The target is a DUF1801 domain-containing protein from an Acidimicrobiia bacterium.

Target sequence: MTNNELIAELFDEHDPHVAGLARQVRNLMRDILPGCEERVYRGWHGIGYVHPDLGYLGGIFPRSDVVKLGFEHGEKLHDLHGRLERPGTRVAYMNFYSASDIDQDLIESFLAQLGAI

Starting nanobody, numbered sequentially along the chain: QVQLQESGGGLVQAGGSLRLSCAASGRYQVFLVFGWYRQAPGKERELVATISIDGNTKYADSVRGRFTIARDNAKNTVYLQMNSLNPEDTAVYYCNAEYFLIRIGRPVDYWGQGTQVTVSS

Every structure and outcome here is computed, and none rests on a binding measurement.

Problem: Relative to the template, meaning the best design so far, is p.Ile102Asp affinity-enhancing, affinity-reducing or affinity-neutral?

Solution: Strongly affinity-reducing, by prediction. The binder's Ile102, in CDR3, rests against target Leu33, Leu111 and Ala112, whereas the variant has no reliable binding pose. A carboxylate probably pays too much to shed its water in this nonpolar patch.

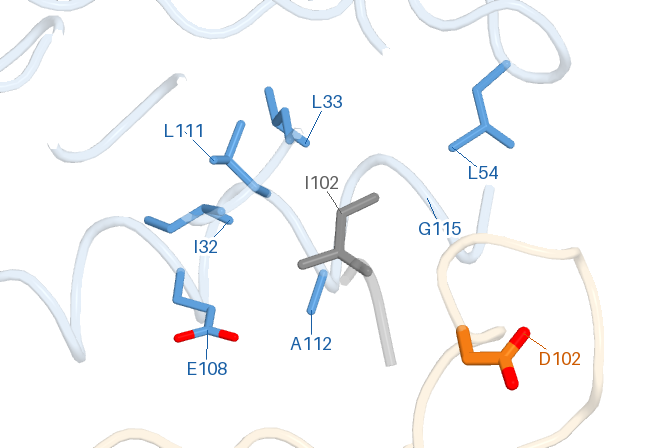
The p.Ile102Asp variant is overlaid on the template's pose, with the old side chain gray, the new one orange and target residues, including Leu33, Leu111 and Ala112, blue. Throughout, dashed lines are the polar contacts of just the one model drawn; some don't hold up in repeat predictions, and the text doesn't count them.

Problem: True or false: p.Tyr28Arg + p.Phe31Tyr would favor binding.

Solution: False; predicted binding is far worse, with no dependable pose. In CDR1, Tyr28 lies against target His81, Asp103, Asp105 and Leu106, and hydrogen-bonds to target Arg83 and Asp103 and, through backbone, Ser109. The binder's Phe31 has no steady contact. Losing the tyrosine ring is the likelier cause, though the swaps are not separated.

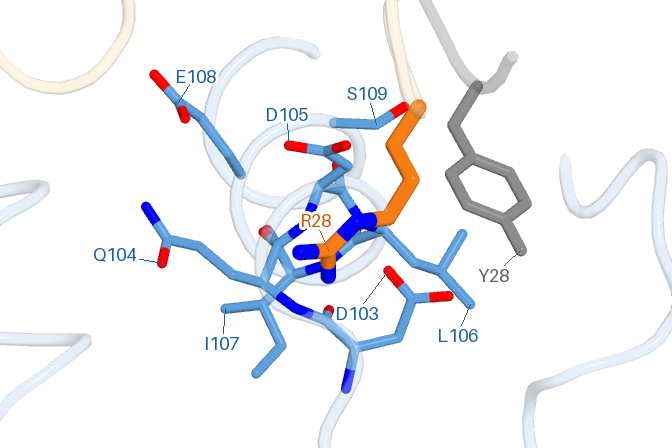
The p.Tyr28Arg swap is overlaid on the template's pose near target Asp103, Asp105 and Leu106.

Problem: Does p.Tyr28Lys + p.Phe34Met bring a gain of affinity?

Solution: No, modelled affinity falls sharply and the pose is uncertain. Despite the nearby target aspartates, a positive charge again fails to stand in for Tyr28. The binder's Phe34 makes no lasting target contact, but it may support the loop and share the blame.

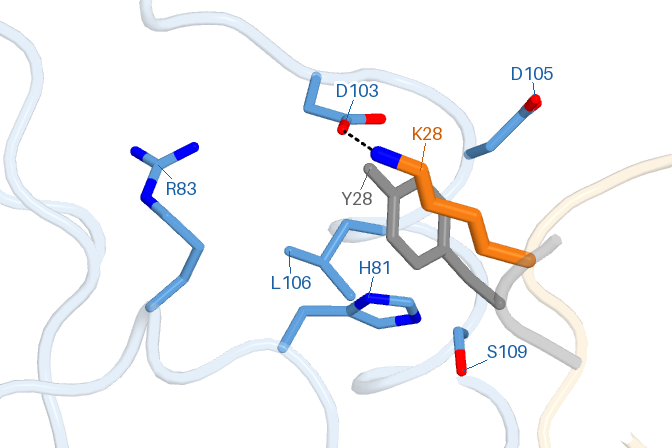
The p.Tyr28Lys swap is shown with target His81, Arg83, Asp103 and Asp105.

Problem: Is p.Gln29Tyr + p.Arg103Asp expected to keep, gain or lose binding?

Solution: It is likely to lose a great deal, and no credible pose emerges. The binder's Gln29 only grazes target Ser109. Its Arg103, in CDR3, forms salt bridges with target Asp31 and Glu108, hydrogen-bonds to the Asp31 backbone and leans on Ile32. Reversing that charge plausibly turns attraction into repulsion, although Tyr29 may contribute too.

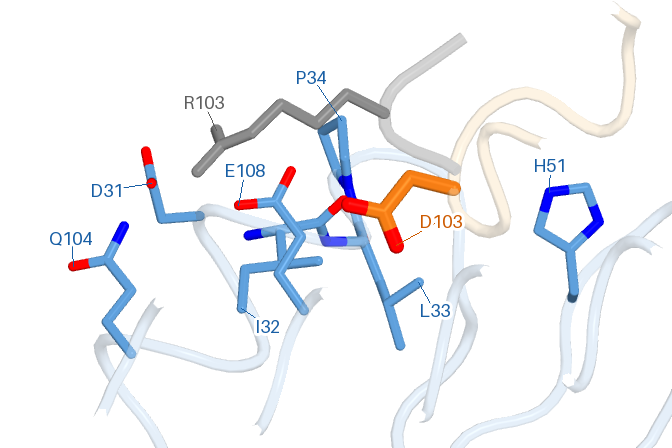
The p.Arg103Asp swap is overlaid on the template's pose near target Asp31, Ile32 and Glu108.

Problem: Does p.Ile102Phe + p.Arg103Leu leave affinity intact?

Solution: No, computed affinity drops steeply, and the binder cannot be placed with confidence. Phenylalanine stays nonpolar but may crowd the patch that holds Ile102, while leucine cannot form the salt bridges of Arg103. Either could account for the loss.

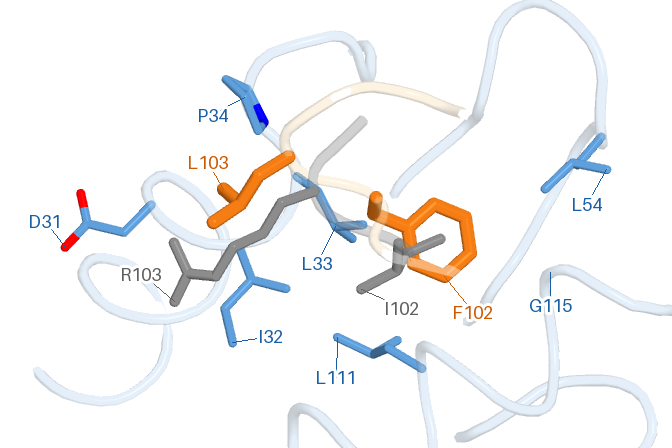
The p.Ile102Phe + p.Arg103Leu swaps are shown with target Asp31, Ile32, Leu33 and Leu111.

Problem: How does p.Tyr28Ile + p.Tyr99Ser compare with the template in affinity?

Solution: It falls far short in the prediction and has no settled pose. Isoleucine lacks both the ring and the hydrogen-bonding hydroxyl of Tyr28. Serine is probably too small to cover target Ala112 as Tyr99 does from CDR3. Two aromatic contacts go at once, so their costs cannot be told apart.

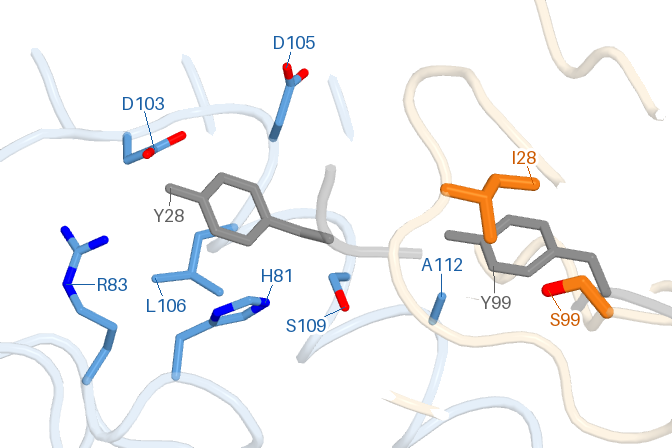
The p.Tyr28Ile + p.Tyr99Ser swaps are overlaid on the template's pose near target His81, Asp103 and Ala112.

Problem: Categorise p.Val30Pro + p.Phe100Met as affinity-enhancing, affinity-reducing or affinity-neutral.

Solution: Markedly affinity-reducing in the model, with no trustworthy pose. The binder's Val30 touches target Gln113, and its Phe100 spreads over target Leu54, Ala112, Gly115 and Ala116. Proline may distort CDR1, and flexible methionine may cover that surface less well than a flat ring.

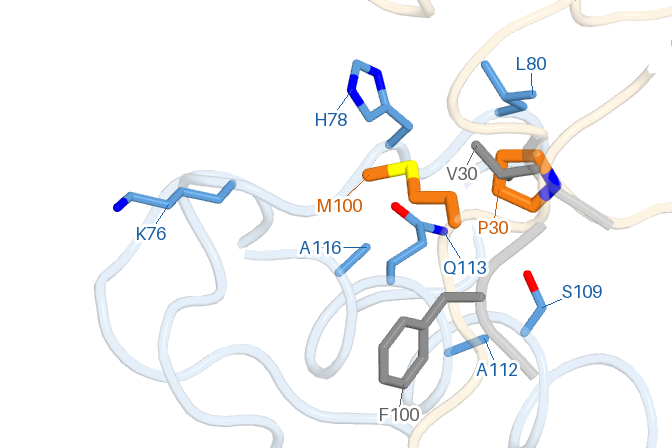
The p.Val30Pro + p.Phe100Met swaps are overlaid on the template's pose near target Ala112, Gln113 and Ala116.

Problem: True or false: p.Phe100Gln would favor binding.

Solution: False; it is predicted to disfavor binding heavily, leaving the pose unresolved. This time position 100 changes alone. The target's alanines and glycine leave a shallow, nonpolar helix face, which presumably suits a ring much better than an amide seeking hydrogen bonds.

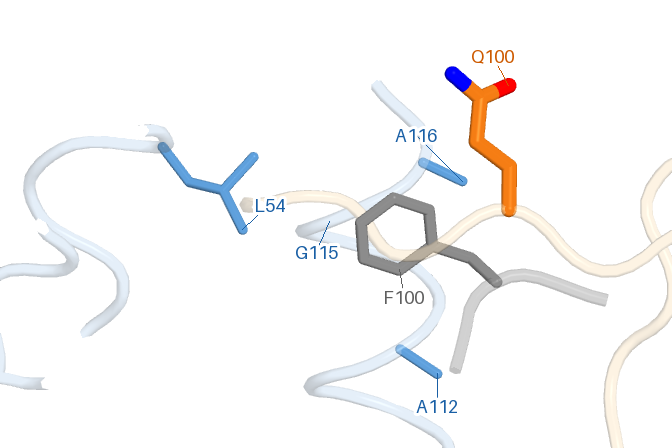
The p.Phe100Gln swap is overlaid on the template's pose near target Leu54, Ala112, Gly115 and Ala116.

Problem: Is p.Tyr99Ile a gain-of-affinity swap?

Solution: No, it greatly reduces predicted affinity, and no convincing pose remains. Tyr99 touches only target Ala112, which hardly explains so large a loss. Its ring might also help shape CDR3.

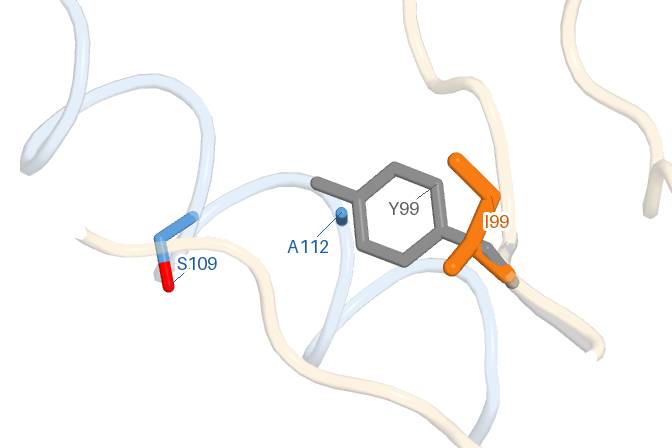
The p.Tyr99Ile swap is shown with target Ser109 and Ala112.

Problem: Should we expect p.Ile53Val to keep, gain or lose binding?

Solution: It is likely to gain, and it becomes the template. In CDR2, valine retains isoleucine's contact with target His78, and the binder's neighboring Asp54 now hydrogen-bonds to that histidine. Trimming one carbon may let the loop settle closer.

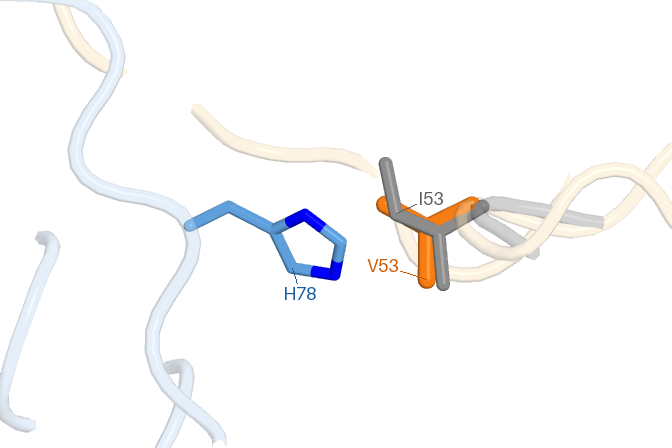
The p.Ile53Val swap is shown beside target His78.

Problem: Is affinity intact after p.Leu32Gln?

Solution: No, predicted affinity plunges, and the pose becomes unreliable. The binder's Leu32, in CDR1, sits against target Ala116. A methyl group offers an amide no hydrogen bond, which may count against glutamine in this template.

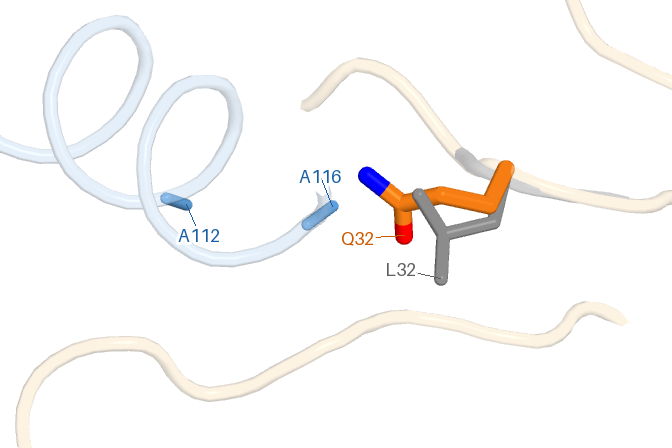
The p.Leu32Gln swap is overlaid on the template's pose near target Ala112 and Ala116.

Problem: How does p.Val30Ala + p.Asp54Lys measure up to the template?

Solution: It lags far behind in computed affinity and finds no firm pose. In this template Val30 reaches target His78 as well as Gln113. Alanine offers less packing surface, and lysine removes the carboxylate that hydrogen-bonds to His78. Both swaps may therefore loosen the hold on that histidine.

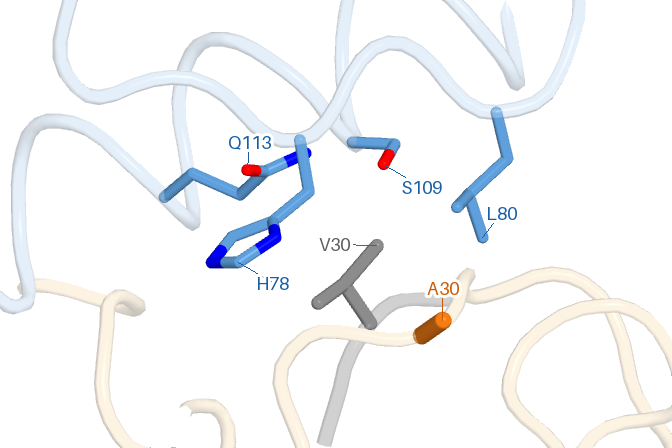
The p.Val30Ala swap is overlaid on the template's pose near target His78 and Gln113.

Problem: Is p.Pro107Val affinity-enhancing, affinity-reducing or affinity-neutral?

Solution: Affinity-enhancing, as modelled, so it joins Val53 in the template. Neither residue at this CDR3 position steadily touches the target, so contacts do not explain the gain. Removing proline's backbone constraint may help the loop arrange itself.

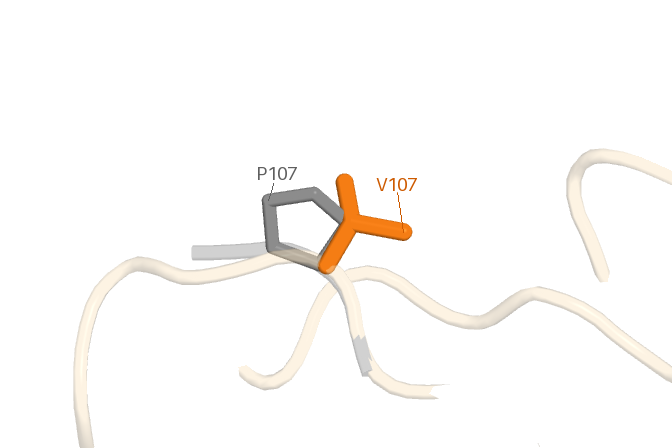
The p.Pro107Val swap is shown, with no target residue close enough to draw.

Problem: True or false: p.Leu32Gln + p.Gly105Ala would favor binding.

Solution: True, by prediction, and both swaps enter the template. The binder's Gln32 packs against target Ala116 as leucine does. In CDR3, Ala105 brushes target His51 and Leu54, where glycine has no steady contact, and it may stiffen the loop. Since p.Leu32Gln alone fares so badly on the earlier template, Ala105, Val107 or both may make it acceptable. Neither new swap can be credited separately.

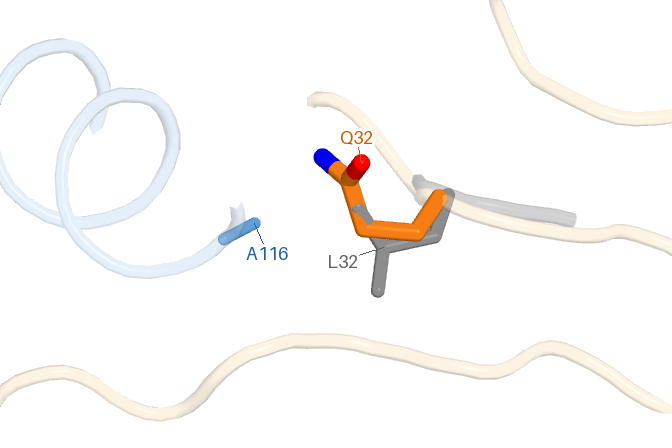
The p.Leu32Gln swap is shown beside target Ala116.

Problem: Does p.Phe100Leu + p.Ile102Leu yield a gain of affinity?

Solution: No, expected affinity is much lower, with no secure pose. Both positions stay hydrophobic, but one loses its ring over target Gly115 and Ala116, and the other shifts its branch point beside target Leu33 and Leu111. Shape seems to matter at one or both.

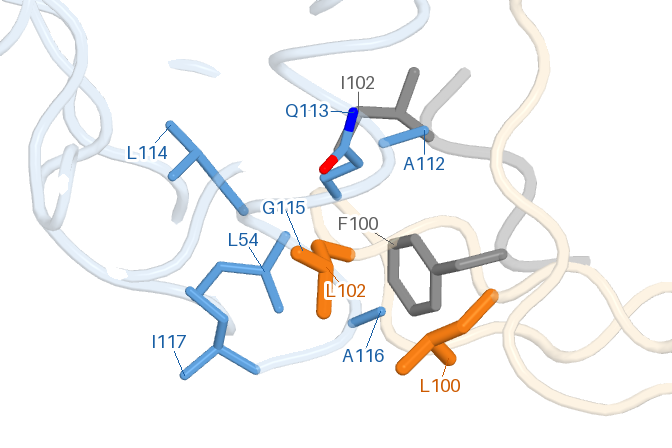
The p.Phe100Leu + p.Ile102Leu swaps are overlaid on the template's pose near target Leu54, Ala112, Gly115 and Ala116.

Problem: Is p.Val30Arg likely to keep, gain or lose binding?

Solution: It is expected to lose substantially. Arginine keeps valine's contact with target Gln113, and it also packs against and hydrogen-bonds to target His78. However, the binder's Val53 and Asp54 both lose His78, and its framework residue Asn73 loses target Leu80. The long side chain appears to win its own contacts by displacing its neighbors.

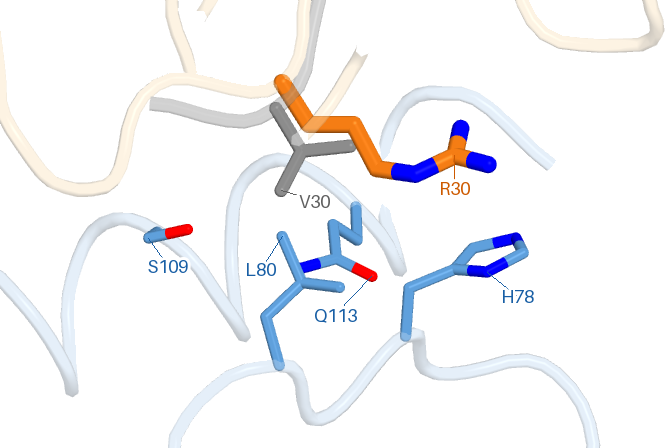
The p.Val30Arg swap is shown with target His78, Leu80 and Gln113.

The best design carries p.Leu32Gln + p.Ile53Val + p.Gly105Ala + p.Pro107Val. It has a confidently modelled interface and is predicted to bind far better than the start.

Final sequence: QVQLQESGGGLVQAGGSLRLSCAASGRYQVFQVFGWYRQAPGKERELVATISVDGNTKYADSVRGRFTIARDNAKNTVYLQMNSLNPEDTAVYYCNAEYFLIRIARVVDYWGQGTQVTVSS

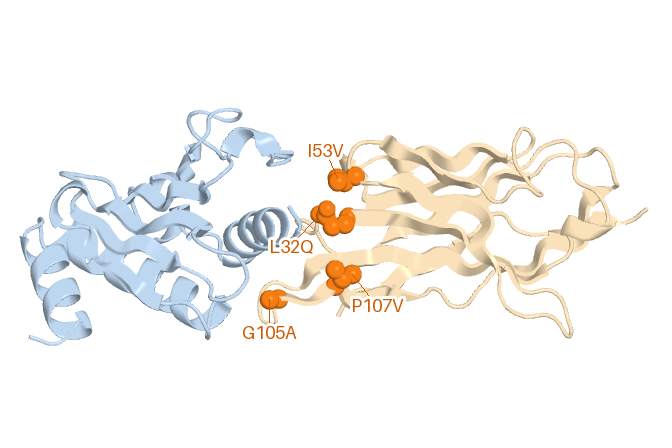
The final complex shows the target in pale blue, the binder in pale orange and the side chains that differ from the start as orange spheres.

The predictions favor a binder with Phe100 and Ile102 on the nonpolar surface around target Leu33, Leu54, Leu111, Ala112, Gly115 and Ala116. Beside them, a positive Arg103 pairs with target Asp31 and Glu108. At position 28 they favor tyrosine, packing by target His81 and Leu106 and hydrogen-bonding to target Asp103, although every replacement there comes with a second swap.

Around target His78 and Gln113, they favor compact valines at binder positions 30 and 53 and a hydrogen-bonding Asp54, with Asn73 against target Leu80. The binder's Gln32 is supported only alongside Ala105 and Val107. Its Tyr99 is worth keeping even without a steady contact in the final complex.

They disfavor polar side chains at binder positions 100 and 102, even a conservative double leucine there, loss of the charge at 103, and a long arginine at 30 that costs its neighbors their contacts.